The target is acetolactate synthase from Ahniella.

Target sequence: MIRQQSMRVLLRRSEGALLRLIGTVQRRGFEVTDIATHAQDHDSWLVMLKVESNRELRLLERQVEKLYDVIELIEEAPRFEHPALAAYA

Starting minibinder sequence: MDELEKLVEQFYEAYDKAKSREEFLKKASKLFDKALNSSGDEEYINKILLEYVKIYQQYIREKGQ

This is the structural model for those sequences.
């Protein structure tokens, strides 16, 4: 069963980090259907992804956590007034 | 020419020139990071990301990776 799921990632502002994250997600068999970023501070982005797959999100989360660029996964949805980011809450 | 359209053309140029997925990602990452450094508009950056997702998915299909 294909399900749309959301993932929230606190990501380092390293060159190529966003695109490496997208590449990792897609290589693991998850289709990225939406993505939004928010600049949390000088050193990090909060990245919200909507993905689709018949695989369990936990499998993706374990792989994403291993990335050097990933500080941590965020389990609680942030509150934003920006409409595009609010859709990931 | 729209800035987004120009950047998309640059992503496709990288697509055509890259000899591997890793090389494509390096080229595309530099283009994207340059756009990040020159723009503070999150909505524009998110549009770029969505276009990149489409192009990368096409790259995977065409290059067999």
């Amino acid at each position: 069963m294909i399900r749309q799921q959301s993932m929230r990632v606190l990501l380092r502002r390293s060159e190529g980090a966003l695109l490496r994250l997208i590449g990792t997600v897609q290589r693991r068999g998850f289709e990225v259907t939406d993505i939004a970023t928010h600049a949390q501070d000088h050193d990090s982005w909060l990245v919200m992804l909507k993905v689709e797959s018949n695989r369990e999100l936990r499998l993706l989360e374990r792989q994403v956590e291993k990335l050097y660029d990933v500080i941590e996964l965020i389990e609680e949805a942030p509150r934003f007034e920006h409409p595009a980011l609010a859709a990931y809450a | 020419m729209d800035e987004l359209e120009k950047l998309v053309e640059q992503f496709y140029e990288a697509y055509d020139k890259a000899k591997s997925r890793e090389e494509f990602l390096k080229k595309a990452s530099k283009l994207f990071d340059k756009a990040l450094n020159s723009s503070g508009d999150e909505e524009y950056i998110n549009k770029i990301l969505l276009e990149y997702v489409k192009i990368y998915q096409q790259y995977i299909r065409e290059k067999g990776q």

Every structure here is computed, and every verdict on binding is a prediction from scoring a modeled interface, not a measurement.

The first mutant, A28L + F32W + Y52R, ranks lower than the starting design, which remains the parent sequence. In the parent, binder F32 lies against target L18 and L19, binder Y52 covers target L19 and I22, and binder A28 just grazes L19. The mutant cannot be placed reliably on the target, so its contacts are unknown. Extra bulk and a charge may suit this hydrophobic patch poorly, but no single edit can be blamed.

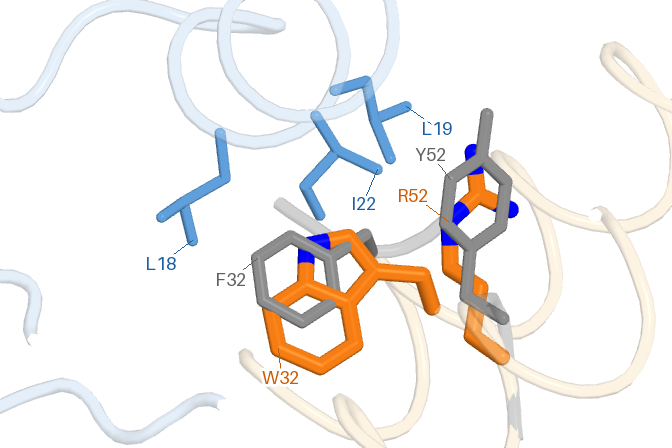
Binder edits F32W and Y52R near target L18, L19 and I22, with old side chains in gray, new ones in orange and target residues in blue. Only one of the repeated predictions is pictured each time, with dashes for its possible hydrogen bonds; the text goes by what most predictions agree on, which may be fewer bonds.

L49F is predicted to weaken binding. L49, on helix 3 of the binder, rests against I35 and T37 on a target strand. The phenylalanine version yields no dependable model of the complex. Since both side chains are hydrophobic, the likely difficulty is shape: a rigid ring may not fit where the smaller leucine does.

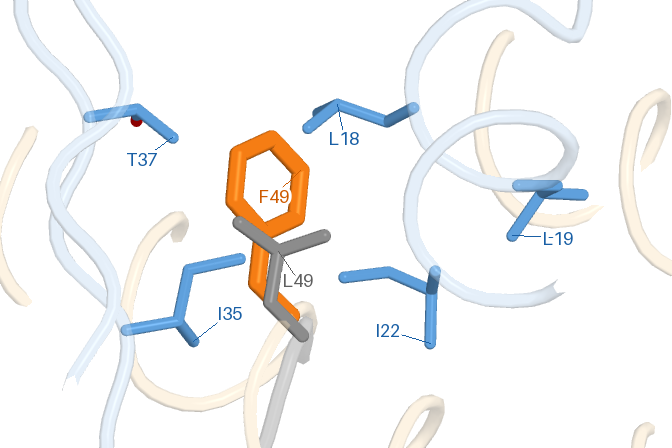
Binder edit L49F with target L18, L19, I22, I35 and T37.

S29I + N46Y + V53H is strongly disfavored by the calculation. Binder N46 normally touches target A36 and hydrogen bonds to both the backbone and side chain of T37. Binder V53 sits against target I22 and V32, while binder S29 makes only marginal contact. The mutant's placement is uncertain, but tyrosine probably cannot reproduce the short amide's hydrogen bonds, and histidine brings polarity to a nonpolar site.

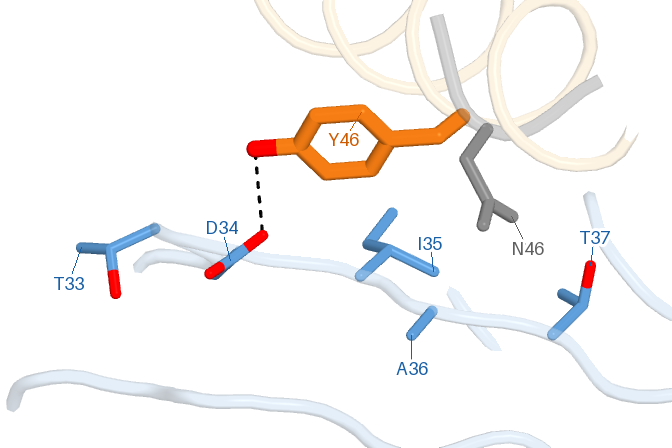
Binder edit N46Y beside target residues T33 through T37.

A28K + D33E + E42W is computed to be unfavorable. In the parent sequence, binder E42 hydrogen bonds to target H38 and the backbone of A39, and binder D33 lies near the like charge of target E15. With no trustworthy model of the mutant, the explanation is conjecture: tryptophan may forfeit those bonds, glutamate retains the repulsion, and lysine puts a charge near target L19.

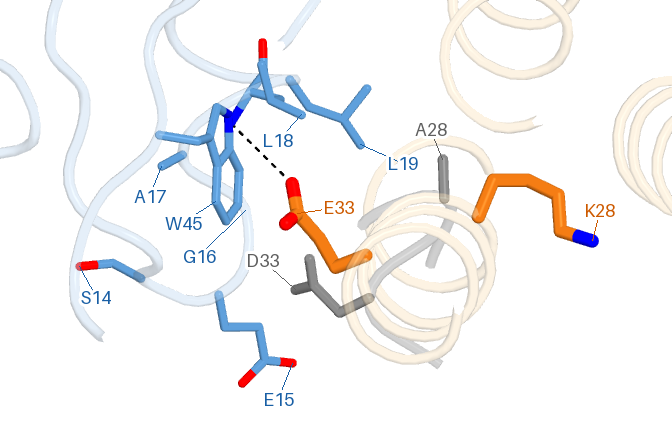
Binder edits D33E and A28K with target S14 through L19 and W45.

R21D is predicted to strengthen binding greatly. R21, on binder helix 2, lies against target R27, bringing two positive charges together. Aspartate replaces that repulsion with a salt bridge, and the backbone of binder V53 also gains a hydrogen bond to target Q26. Because the edit is made alone, the gain belongs to it, most plausibly through the charge reversal. This mutant becomes the parent sequence.

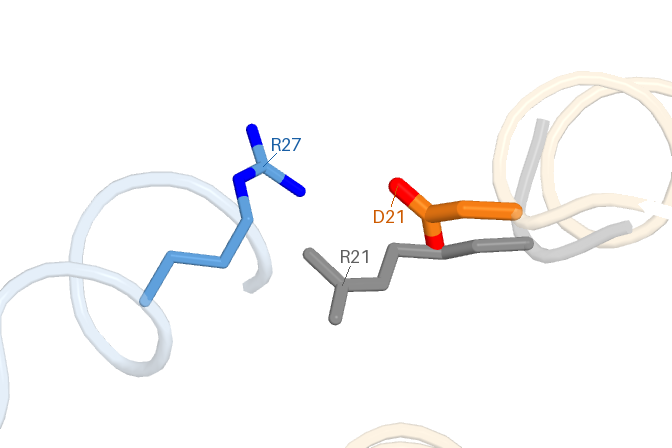
Binder edit R21D beside target R27.

A28G + S29V + D33R is inferior to the new parent by the score. Binder R33 forms a salt bridge with target E15, binder V29 meets target E15, G16 and L19, and binder L25 settles against target L19 and R20. Binder L36, however, leaves target W45. These mostly added contacts do not explain the result. One possible cost is the glycine, whose flexibility tends to destabilize a helix.

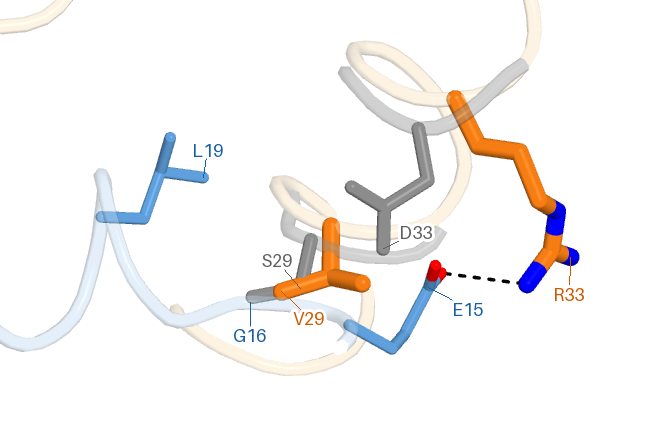
Binder edits D33R and S29V with target E15, G16 and L19.

S29R + F32Y + N46S ranks far lower. Binder Y32 gives up the close fit of phenylalanine against target L18 and L19, although binder R29 and L36 now reach this patch. Binder S46 preserves the hydrogen bonds to target T37 but no longer touches A36. Farther away, the salt bridge from binder D21 to target R27 disappears. The added hydroxyl at position 32 may be unwelcome among leucines, though its effect is not isolated.

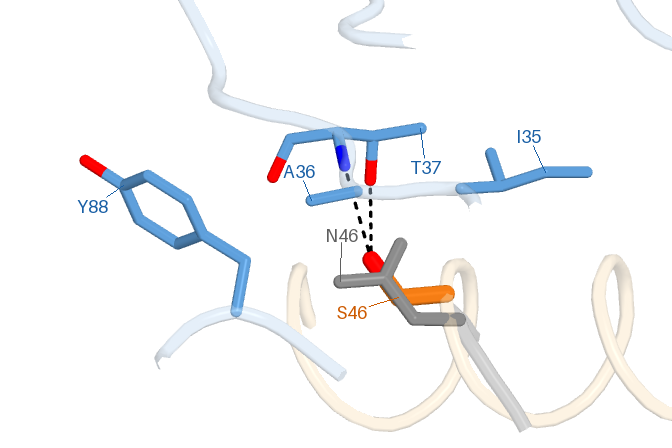
Binder edit N46S with target I35, A36, T37 and Y88.

The calculation heavily disfavors F32L + D33E + V53L. Binder L32 reaches target L19 but not L18, while binder E33 and L53 keep much the same neighbors as before. Larger changes appear around target R27, which loses both its salt bridge with binder D21 and its hydrogen bond with binder Y56. Resizing hydrophobic side chains may shift the helices enough to disrupt polar contacts elsewhere.

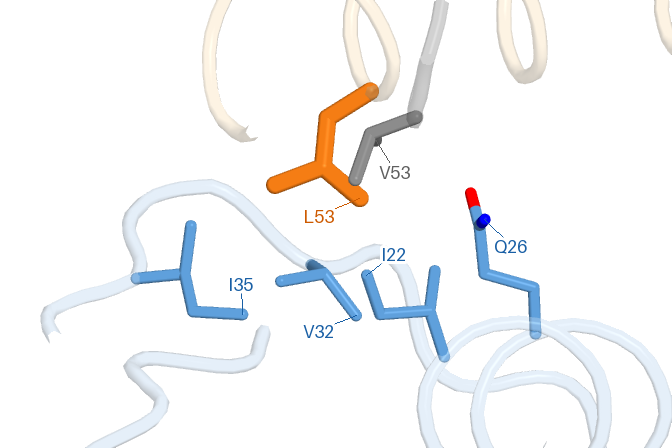
Binder edit V53L with target I22, Q26, V32 and I35.

D41E + E42Q + L50R ranks about level with the parent sequence and is not carried forward. Binder position 41, in a loop, makes no lasting contact in either form. Binder Q42 moves its hydrogen bonding from target H38 and A39 to T37, and binder R50 trades leucine's packing against target D34 and I35 for a salt bridge with D34. These exchanges may each be neutral, or they may cancel.

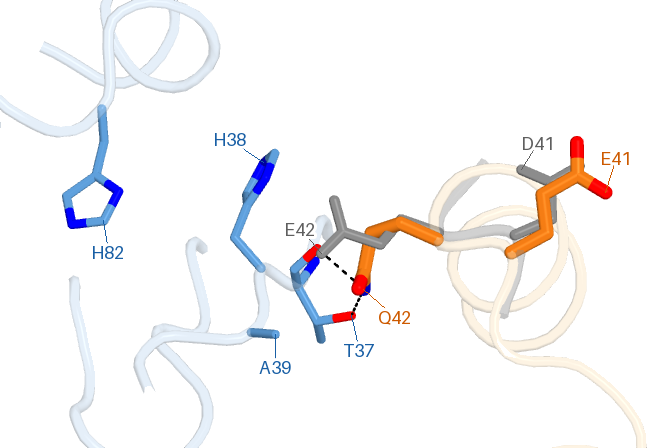
Binder edits E42Q and D41E with target T37, H38, A39 and H82.

F32I + Y56H + Q57N is predicted to weaken binding sharply. Like leucine before it, isoleucine at binder position 32 holds target L19 and lets go of L18. Binder H56 hydrogen bonds to target Q26 but lacks the tyrosine's contacts with G23 and R27, and binder N57 only brushes Q26, as glutamine did. The binder's D21 salt bridge is lost again. Smaller replacements for the two aromatic residues probably cover the target helix less well.

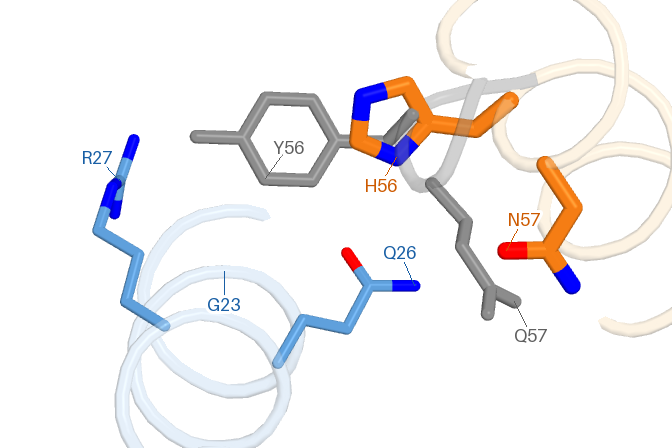
Binder edits Y56H and Q57N with target G23, Q26 and R27.

S29A leaves predicted binding essentially unchanged, and the parent sequence stays. Serine at this helix 2 position only skims target G16 and L19, and alanine is similarly peripheral. The serine hydroxyl therefore seems to contribute little to the interface.

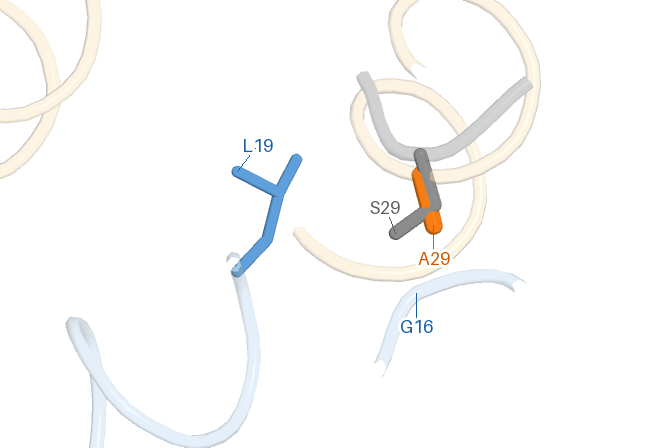
Binder edit S29A near target G16 and L19.

D33L is computed to be neutral and is not retained. Leucine still touches target E15 and removes the like charge beside it, but it gives up the hydrogen bond to the backbone of target G16. The benefit and the cost may offset each other. Relieving an apparent repulsion is evidently no guarantee of a higher rank.

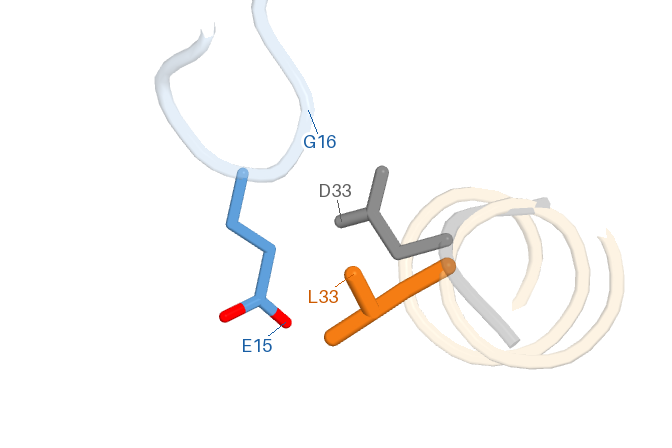
Binder edit D33L near target E15 and G16.

L36K + L49W + Y52L is far inferior by the score. All three binder positions pack against the target in the parent: L36 against W45, L49 against I35, and Y52 against L19 and I22. No reliable arrangement emerges for the mutant. The result agrees with L49F in suggesting that position 49 has little room for a ring, although the new charge and the missing tyrosine could matter as much.

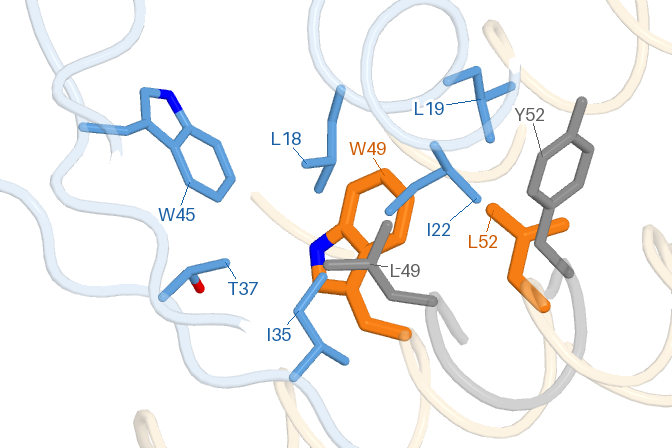
Binder edits L49W and Y52L with target L18, L19, I22, I35, T37 and W45.

A28W + L36I + E42T is computed to be highly unfavorable. Binder W28 gains contact with target L19, and binder I36 maintains contact with target W45. The short T42, however, loses the glutamate's hydrogen bonds to target H38 and A39, and target R27 parts from binder D21 and Y56. Polar contacts thus vanish at both ends of the interface, perhaps in part because the tryptophan changes how the binder sits.

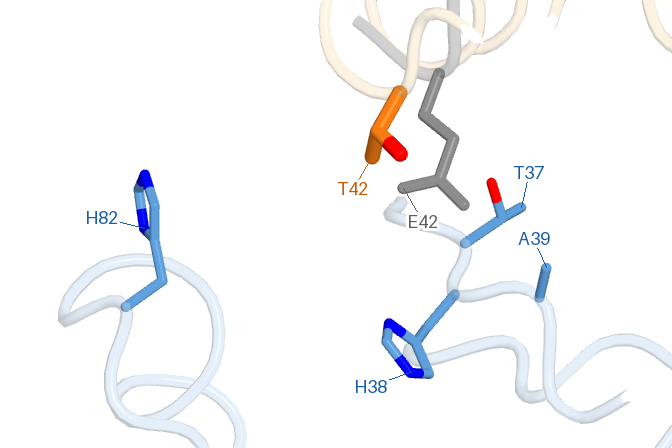
Binder edit E42T with target T37, H38, A39 and H82.

L25E + S29T + L50R is favored by the calculation and becomes the parent sequence. Binder L25 scarcely reached target R27, whereas E25 forms a salt bridge with it, taking over from D21. Binder R50 pairs with target D34 and hydrogen bonds to the backbone of I35. Binder T29 remains marginal, and binder Q57 gains contact with target E31. Since L50R appeared earlier in a neutral mutant, E25 is a tempting explanation, but R50 lacked the backbone bond there, so the credit cannot be assigned.

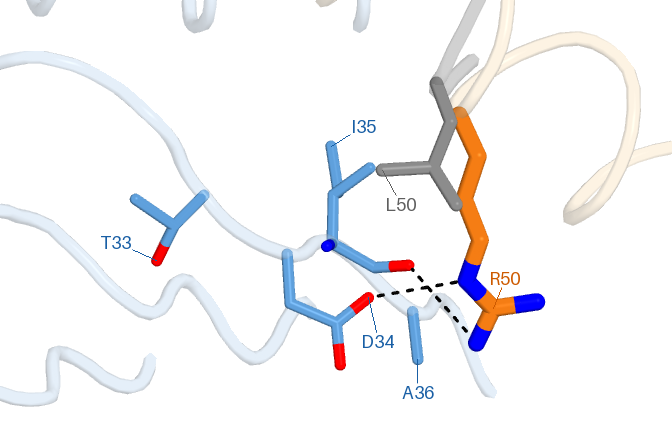
Binder edit L50R with target T33, D34, I35 and A36.

D21N + E25Q + A28D ranks far below this parent. Converting both acids to amides removes the salt bridge to target R27, and binder Y56 loses its hydrogen bond to that arginine as well. The new acid, binder D28, finds no consistent partner. The pattern suggests that negative charge on helix 2 is useful where it can reach R27, and that a neutral side chain of similar shape is a poor substitute.

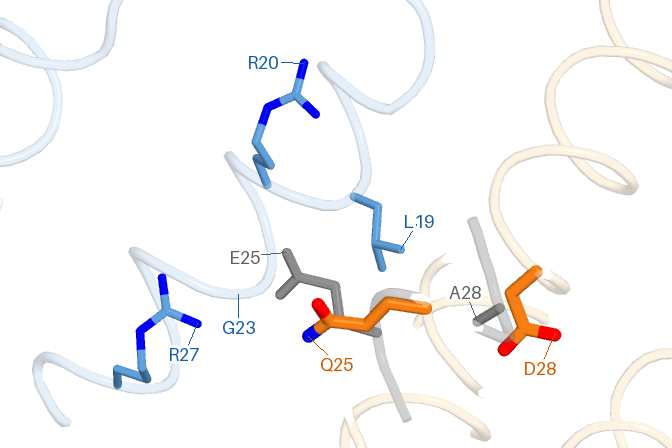
Binder edits E25Q and A28D with target L19, R20, G23 and R27.

N46G + R50W + Q57T is predicted to weaken binding substantially. Glycine erases the contacts of binder N46 with target A36 and T37 and may also loosen helix 3. Binder W50 leans on target T33 in place of the arginine's bonds to D34 and I35, and binder T57 hardly reaches target Q26 and E31. Each edit removes contacts along the target strand, so all three may contribute.

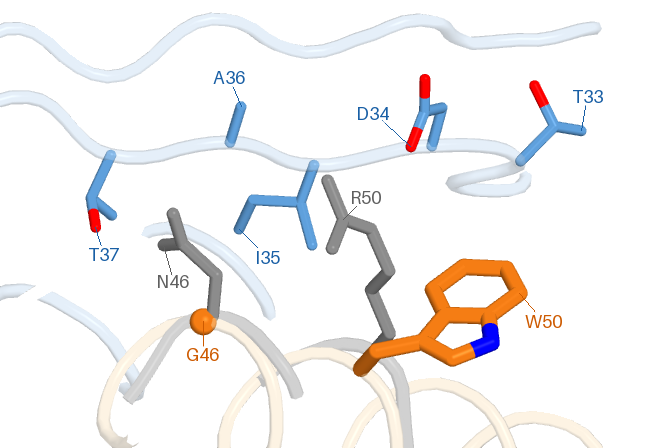
Binder edits R50W and N46G beside target residues T33 through T37.

D21S + I45M + Q57F is superior by the score, and its edits are kept. Binder I45 had no stable contact, but the longer, flexible methionine reaches target T37 and W45. Binder F57 retains the contacts with target Q26 and E31 and adds V32. Binder S21 leaves the interface, probably at little cost because E25 now pairs with target R27. Meanwhile, binder L36 separates from target W45, and binder Y56 shifts its hydrogen bond from target R27 to Q26. Added hydrophobic contact toward both ends of helix 3 is a plausible source of the gain, though the edits are not tested separately.

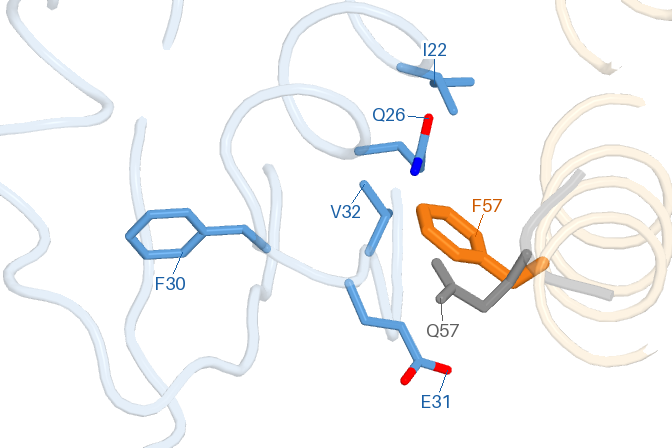
Binder edit Q57F with target I22, Q26, F30, E31 and V32.

This last mutant is the best design overall and ranks far higher than the start, with a confidently predicted interface. Relative to the starting sequence, it carries R21S + L25E + S29T + I45M + L50R + Q57F.

Final minibinder sequence: MDELEKLVEQFYEAYDKAKSSEEFEKKATKLFDKALNSSGDEEYMNKILREYVKIYFQYIREKGQ

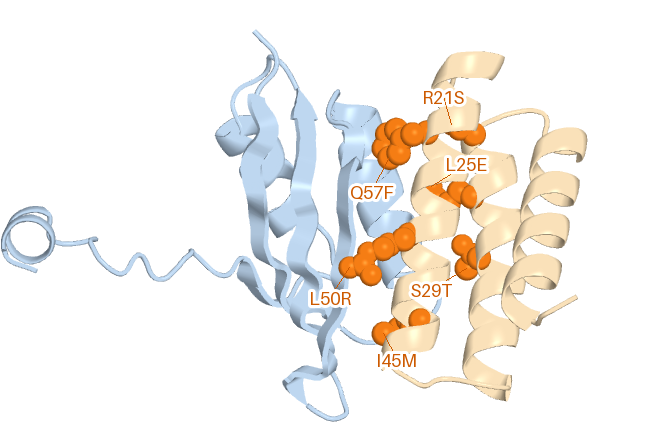
The whole final complex, with the target in pale blue, the binder in pale orange and side chains that differ from the start as orange spheres.

For this target, the predictions favor a binder that offers an acid to target R27, from binder position 21 or 25. They also favor a closely fitted hydrophobic center, with binder F32, L49, Y52 and V53 covering target L18, L19, I22, V32 and I35, and binder Y56 lying along the target helix. Every mutant that alters one of these five binder residues ranks lower, although only L49 is tested alone.

Along the target strand, the preferred design uses polar side chains: binder N46 bonds to target T37, binder E42 to target H38, and binder R50 to target D34 and the I35 backbone. Methionine at binder position 45 and phenylalanine at 57, favored as part of one mutant, extend the packing outward. Binder positions 29 and 33 are more forgiving, accepting alanine and leucine respectively.

The predictions argue most directly against a positive charge facing target R27 and an aromatic ring at binder position 49. With less certainty, because the edits come in groups, they also discourage replacing binder F32 or N46, shortening Y56, and placing glycine within the binder's interface helices.